Recognition of the UPF0251 protein E4H31_02380 by a minibinder

A tyrosine in a long loop marks the binding site on the bacterial UPF0251 protein E4H31_02380. The same loop carries basic and nonpolar side chains, and a glycine-rich loop offers backbone for hydrogen bonding. A 92-residue minibinder meets this surface mainly with its strands. Every structure and outcome here reflects a computer prediction of the interface, not a laboratory measurement.

Target sequence: MARPPKCRAVSALPNVTYYKPAGIPLRLIKEVVLPVEGLEALRLKDVEGLEQTECSIRMGISRPTFQRVLYRARKTVAEALTSGMALKIEGGVFVLSGSQPQENGVETETVGTQEKDAE

Starting binder: MIIIEYDENGNPTAFVKDEETGRTAYGIIMKVNIFYDVDDEDEENPYRVSFSLKEGKEYQIFTIALNRKEFKKLIKLLKKYGVKYILRLFKN

The predicted pose of the binder on its target:
Amino acid sequence: MARPPKCRAVSALPNVTYYKPAGIPLRLIKEVVLPVEGLEALRLKDVEGLEQTECSIRMGISRPTFQRVLYRARKTVAEALTSGMALKIEGGVFVLSGSQPQENGVETETVGTQEKDAE
Amino acid sequence: MIIIEYDENGNPTAFVKDEETGRTAYGIIMKVNIFYDVDDEDEENPYRVSFSLKEGKEYQIFTIALNRKEFKKLIKLLKKYGVKYILRLFKN
Repeated sequence: MARPPKCRAVSALPNVTYYKPAGIPLRLIKEVVLPVEGLEALRLKDVEGLEQTECSIRMGISRPTFQRVLYRARKTVAEALTSGMALKIEGGVFVLSGSQPQENGVETETVGTQEKDAE
Repeated sequence: MIIIEYDENGNPTAFVKDEETGRTAYGIIMKVNIFYDVDDEDEENPYRVSFSLKEGKEYQIFTIALNRKEFKKLIKLLKKYGVKYILRLFKN
């Protein structure tokens, strides 16, 4: 109990939290979980191309912790793709940072679309 | 198990329990994302529901699998409490 654990910072709540292979029914697919911090690590490092030190600073975690998070995230995605698994984004705890602050009394928006063609 | 109530400030909150794992989550409902596999009529639990929940400044995303009966009950609860959701349909 040397210090309290750091709460990982994530830039936004994801808009899509479930991915599955096309053409395979859910009953035949295994699921893996990509933690929200793993998704953020992938975004910062592999999409935005930031150096590991900058990524760790943005997420509010140590560089070794960031390296472990990134490694696990990459492995999880690779497993999902190579083995045809569904990828579920979940987990916490995290805080929001960056340009999308959340206000008290945040409204949950209803999109009562029955989009038969949406994915 | 899903329980939706207003907190003392009038915000809709959810308590969610995954009966298979015993995992639970609680907080103010920020987003509800629902994925449904339209073509899998044999799937016992074809709905995946992700609750994005806030407690203080901390967030978590908790996902459960629902059958059709549980999904219909959830939709009634969401409407009763004025909670918005996004439903995405997937065809195989």

Each variant is made from the current lead, the best design so far, and compared with it. Replacements are always in the binder.

The first variant combines D42Q, I61F and Y85T. Binder loop residue Asp42 touches target Arg27, while Tyr85 has no steady partner. Ile61, in strand 5, rests against target Pro14, Val36, Glu90 and Phe94 and pairs its backbone with Gly91. Predicted affinity after these replacements is greatly reduced. No reliable binding arrangement emerges. The ring may be too bulky for position 61, though its effect is not isolated.

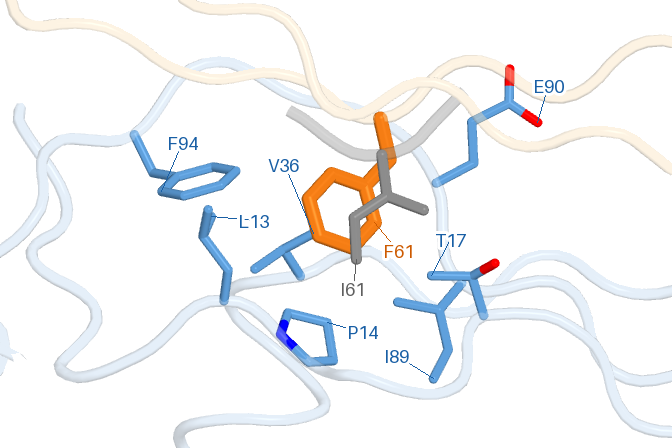
I61F near target Pro14, Val36 and Phe94, with the old side chain gray, the new one orange and target residues blue. These views use one predicted model apiece and draw its polar contacts as dashes; the text follows the consensus of the predictions, so the two can differ.

T63E alters a strand 5 threonine that touches target Lys88 and hydrogen-bonds to Glu90. For this variant, computed affinity holds about steady, and the starting design remains the lead. The glutamate forms a salt bridge with target Lys88, but loses the side-chain bond to Glu90 and approaches the like charge of Glu31. Gain and cost plausibly cancel.

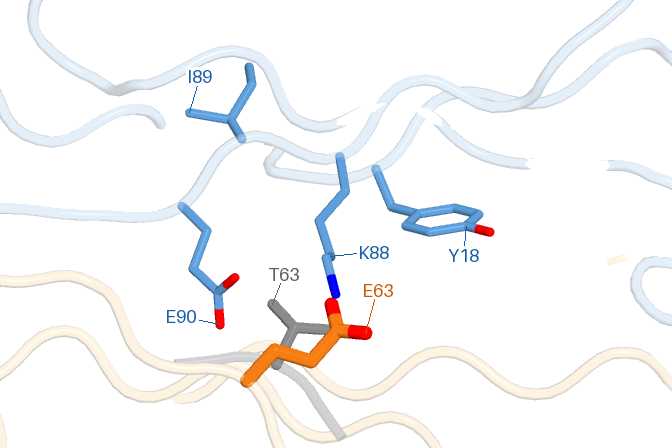
T63E beside target Lys88 and Glu90.

I61V shortens the side chain lying among target Pro14, Val36, Glu90 and Phe94. The result is predicted to be a tighter binder than the current lead, and I61V is carried forward. Valine keeps the same partners and the backbone bond to target Gly91. The contacts do not explain the gain, although a smaller branched residue may fit more easily.

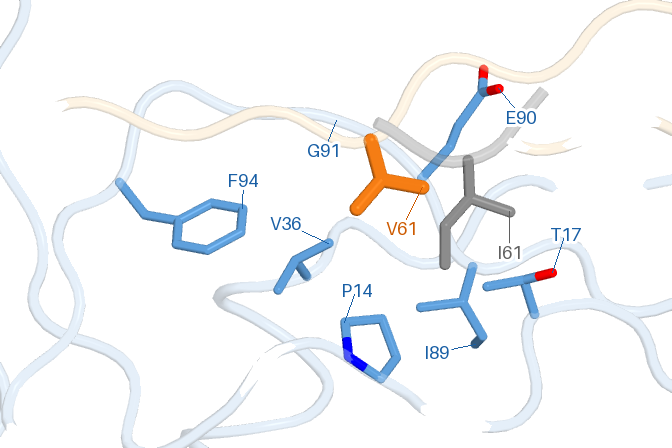
I61V among target Pro14, Val36, Glu90 and Phe94.

N33S, K57W and I86R change residues with only glancing contacts: Asn33 in strand 3 near target Asn15, Lys57 in a loop near target Phe94, and Ile86 in strand 6 near target Glu109. Together they leave predicted binding neither tighter nor looser, and are not kept. Ser33 bonds to the backbone of target Asn15, Trp57 meets target Pro5, and Arg86 pairs with target Glu109. Contacts lost by binder Asp37 and Asp40 may offset these additions.

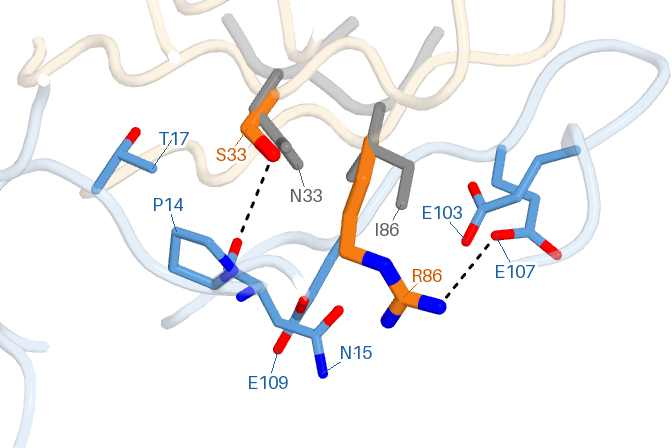
I86R and N33S with target Asn15 and Glu109.

K31H, D42W and L87Q come next. Lys31, in strand 3, touches target Leu13 and hydrogen-bonds to Asn15. Binder Asp42 forms a salt bridge with target Arg27, and Leu87, in strand 6, grazes target Thr110. Should these replacements be adopted, the target is expected to be held more weakly. His31 keeps only the contact with target Leu13, and the other new residues find no steady partner. The lost polar interactions are a likely cost.

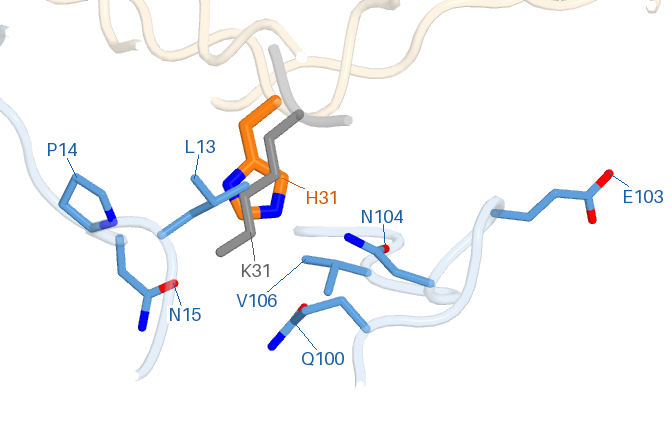
K31H near target Leu13 and Asn15.

D37H is joined by K57Y and F62Y. Asp37, in strand 3, forms a salt bridge with target Lys20 and bonds to the backbone of Leu26, whereas binder Lys57 and Phe62 scarcely reach the target. Modelled affinity after these changes is sharply reduced. The binder can no longer be placed with confidence. Loss of the acid facing target Lys20 is a reasonable but untested explanation.

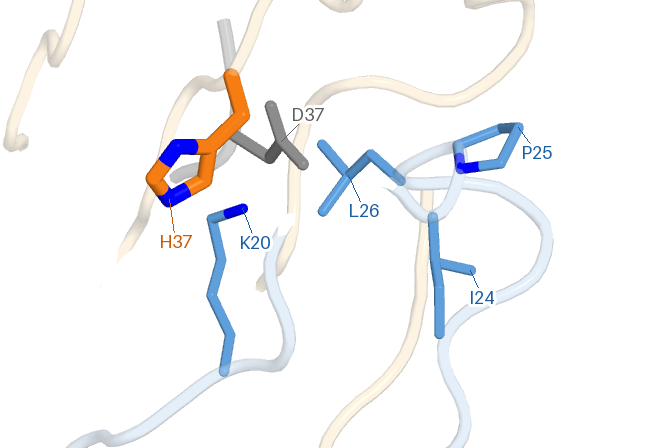
D37H beside target Lys20, Pro25 and Leu26.

D42I, E58Q and N92L affect the salt bridge to target Arg27, a strand 5 contact with target Val93, and the binder's terminal asparagine, which bonds to target Lys20 and touches Gly23. For this variant, predicted affinity declines. The binder shifts, Ile42 and Gln58 keep their neighbors, and Leu92 has no steady contact. Nonpolar side chains cannot supply the former salt bridge and hydrogen bond, which may account for the decline.

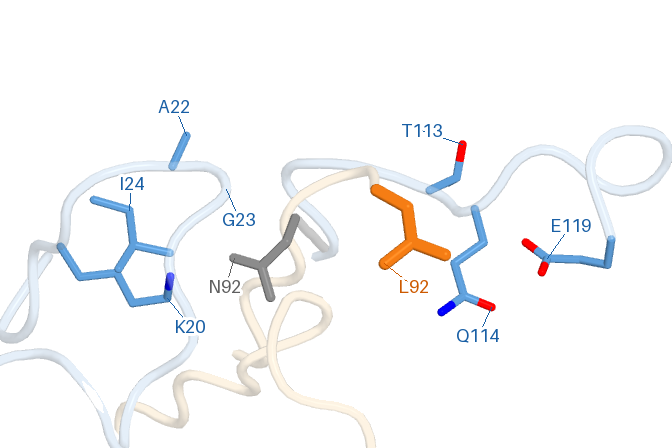
N92L near target Lys20 and Gly23.

F35Y, D40S and R88H are evaluated together. Phe35, in strand 3, lies against target Tyr18 and Lys20. Binder loop residue Asp40 engages target Pro25, Leu26 and Arg27, and Arg88, in strand 6, bonds to the backbone of target Asn15. The variant is computed to bind about as tightly as the current lead, which stays. In a shifted arrangement, Tyr35 bonds to the backbone of target Thr17, while binder Ser40 and His88 disengage. The added hydroxyl may compensate for those losses.

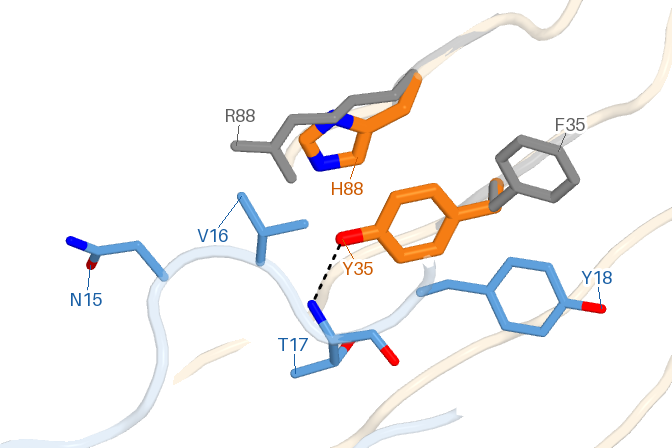
F35Y and R88H near target Asn15, Thr17 and Tyr18, with the old binder laid onto the new pose.

Another variant combines E20K, F35Y and P46E. Binder Glu20 sits in a loop without steady contact, Phe35 rests on target Tyr18 and Lys20, and Pro46, in strand 4, brushes target Leu26. These replacements are predicted to make a tighter binder, and all are carried forward. The binder shifts, with Tyr35 hydrogen-bonding to target Thr17 and to the backbone of Thr17 and Tyr18. Binder Glu46 lies against target Leu26 and Arg27, while the new lysine has no steady partner. Positions 35 and 46 are the likelier contributors, but their shares cannot be separated.

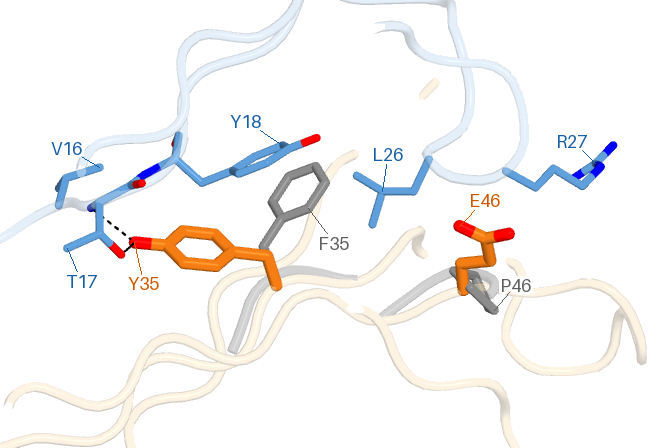
F35Y and P46E with target Thr17, Tyr18, Leu26 and Arg27, the old binder superimposed on the new pose.

Y35F and V61I restore starting residues and come with R48K. Tyr35 bonds to target Thr17 and Tyr18, and binder Val61 sits among target Pro14, Val36 and Phe94. Arg48, in strand 4, touches target Tyr18, bonds to the Leu26 backbone and pairs with Glu31. With these adopted, the modelled hold on the target is weaker. Phe35 loses the tyrosine's hydrogen bonds, Lys48 keeps the salt bridge but not the backbone bond, and Ile61 retains valine's partners. Both the missing bonds and the added bulk at position 61 may matter.

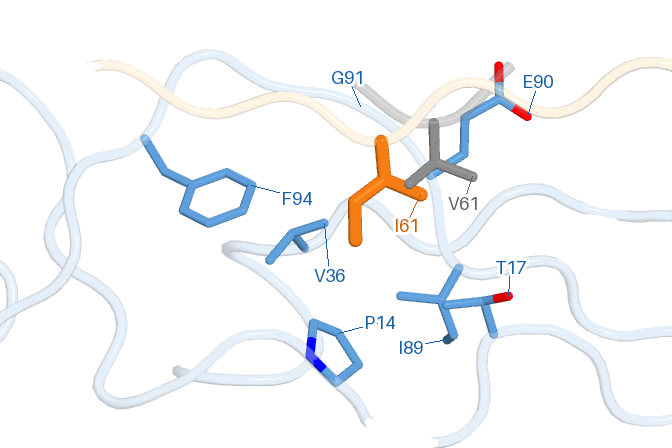
V61I among target Pro14, Thr17, Val36 and Phe94.

Q60K changes a strand 5 glutamine that skims target Gly91, Gly92 and Phe94. Predicted affinity after Q60K is essentially unchanged, and the lead stays. The binder shifts, but the lysine also only skims this loop, where its charge apparently finds no partner.

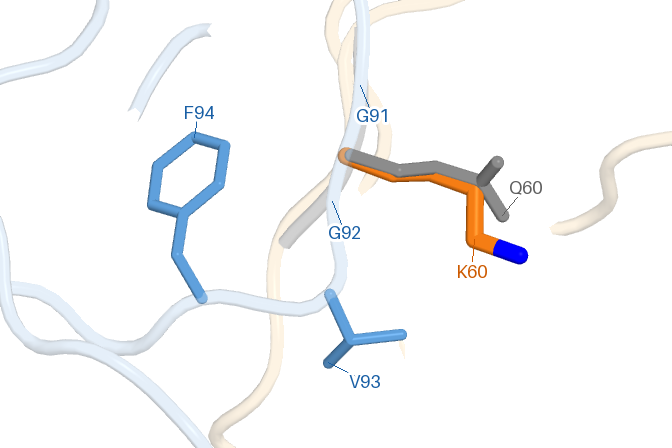
Q60K beside target Gly91, Gly92 and Phe94.

E46P, E58G and R88F replace the glutamate against target Leu26 and Arg27, the glutamate against target Val93, and the arginine bonded to target Asn15. For this variant, computed affinity falls. Pro46 and Gly58 make only faint contact, Phe88 has no steady partner, and the shifted binder loses bonds to the backbone of target Tyr18 and Leu26. Any of these losses could contribute.

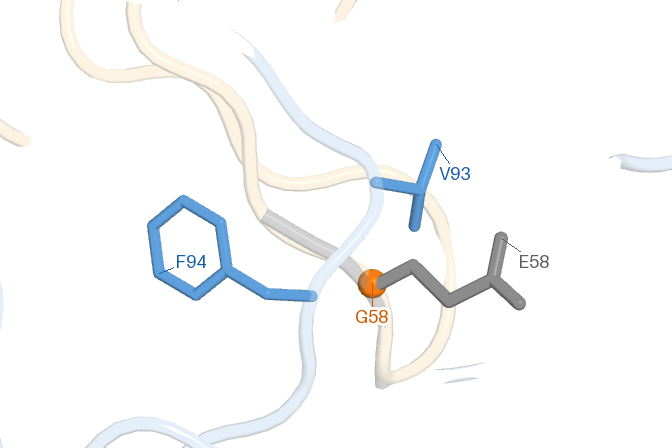
E58G near target Val93 and Phe94, with the old binder laid onto the new pose.

Y35W, V61Y and R88N alter the residues facing target Thr17 and Tyr18, the target patch around Pro14 and Val36, and target Asn15, respectively. The result is predicted to be a far looser binder than the current lead. Trp35 loses the hydroxyl's bonds, Asn88 disengages, and binder Asp37 loses its salt bridge to target Lys20. Tyr61 actually adds contacts with target Leu13 and the Pro14 backbone, but accommodating its ring may displace the binder elsewhere.

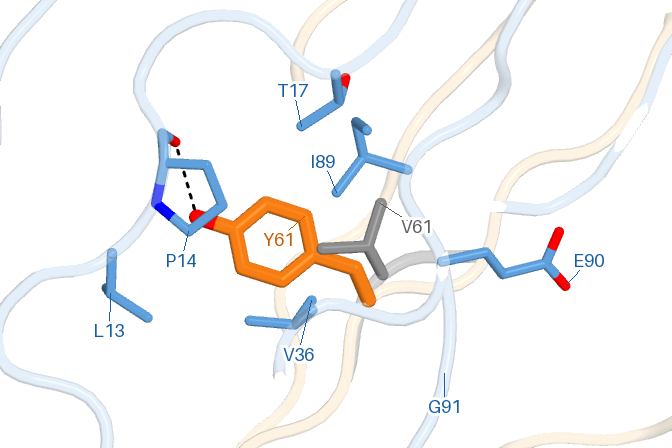
V61Y among target Leu13, Pro14, Val36 and Glu90.

M30F, K54T and E58F act on strands 3, 4 and 5. Met30 grazes target Leu13, binder Lys54 has no steady contact, and Glu58 touches target Val93. These replacements are expected to make a looser binder. Phe30 settles against target Leu13, and Phe58 against target Cys7, Val93 and Val95, but binder Val61 loses touch with target Phe94. The added nonpolar contact may come at the expense of the existing fit.

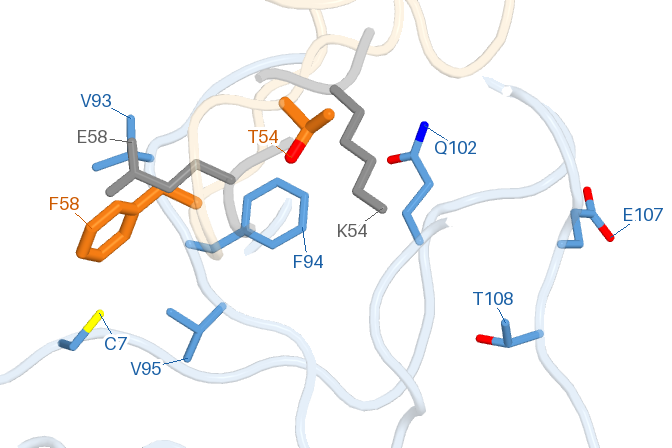
E58F and K54T with target Cys7, Val93 and Val95.

E58L alone changes the glutamate beside target Val93. Were it adopted, the target would be held about equally tightly in the prediction, so the lead stays. Leucine keeps that contact and adds target Cys7, suggesting that more nonpolar surface here earns little.

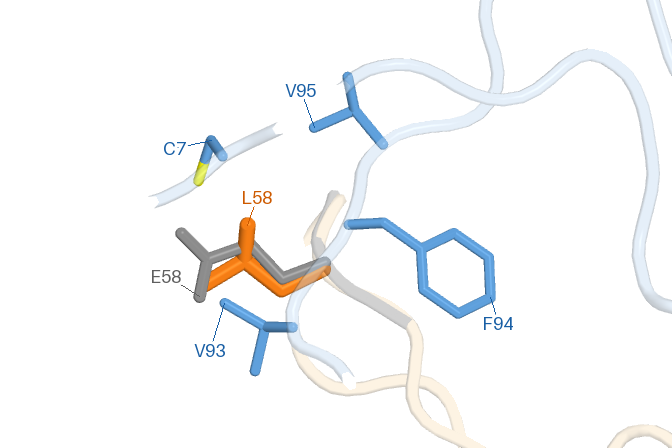
E58L near target Cys7 and Val93, the old binder superimposed on the new pose.

T63S removes a methyl group from the threonine that touches target Lys88 and bonds through its backbone to target Glu90. For this variant, modelled affinity holds roughly steady, and it is not kept. Serine adds a side-chain bond to target Glu90, perhaps balanced by losses as the binder shifts, including the salt bridge to target Lys20.

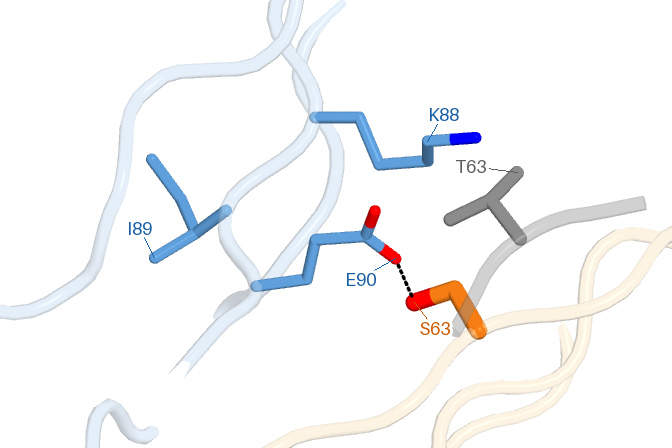
T63S beside target Lys88 and Glu90.

R68E reverses a charge in helix 1, where the arginine has no steady target contact. The variant is predicted to bind about as tightly as the current lead, which is retained. The glutamate also lacks a partner, as fits a position outside the interface.

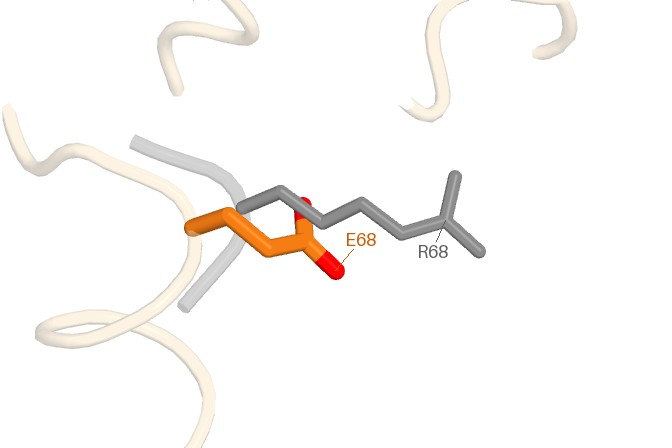
R68E, with no target residue close enough to be drawn.

The best design overall carries E20K, F35Y, P46E and I61V, and its predicted binding is far better than that of the starting design.

Final binder: MIIIEYDENGNPTAFVKDEKTGRTAYGIIMKVNIYYDVDDEDEENEYRVSFSLKEGKEYQVFTIALNRKEFKKLIKLLKKYGVKYILRLFKN

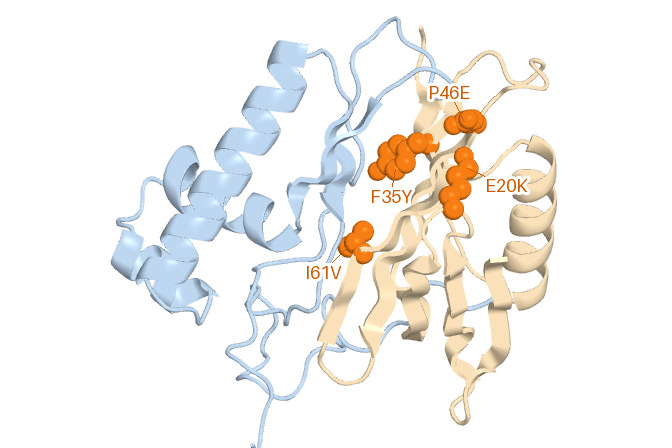
The final complex, with the target pale blue, the binder pale orange and side chains that differ from the start as orange spheres.

The predictions favor a compact nonpolar residue at binder position 61, facing target Pro14, Val36 and Phe94. Valine there is the only improvement shown in isolation, and both variants with an aromatic ring at this position fare far worse, though each has other changes. Binder Val61 and Tyr59 also pair their backbones with target Gly91 and Phe94.

Along the target's long loop, the predictions favor side chains that hydrogen-bond as well as pack. These are binder Tyr35 at target Thr17 and Tyr18, binder Asp37 at target Lys20 and Leu26, and binder Arg48 between target Leu26 and Glu31. Binder Glu46, Arg88 and Asn92 add contacts along the same loop. Support for all of these comes from combined replacements, and one variant loses Arg88 without a net cost.

Binder positions 58, 60, 63 and 68 tolerate the single replacements tried, without predicted gain. What the predictions discourage is crowding position 61 and trading polar partners of the long loop for bulky or nonpolar side chains.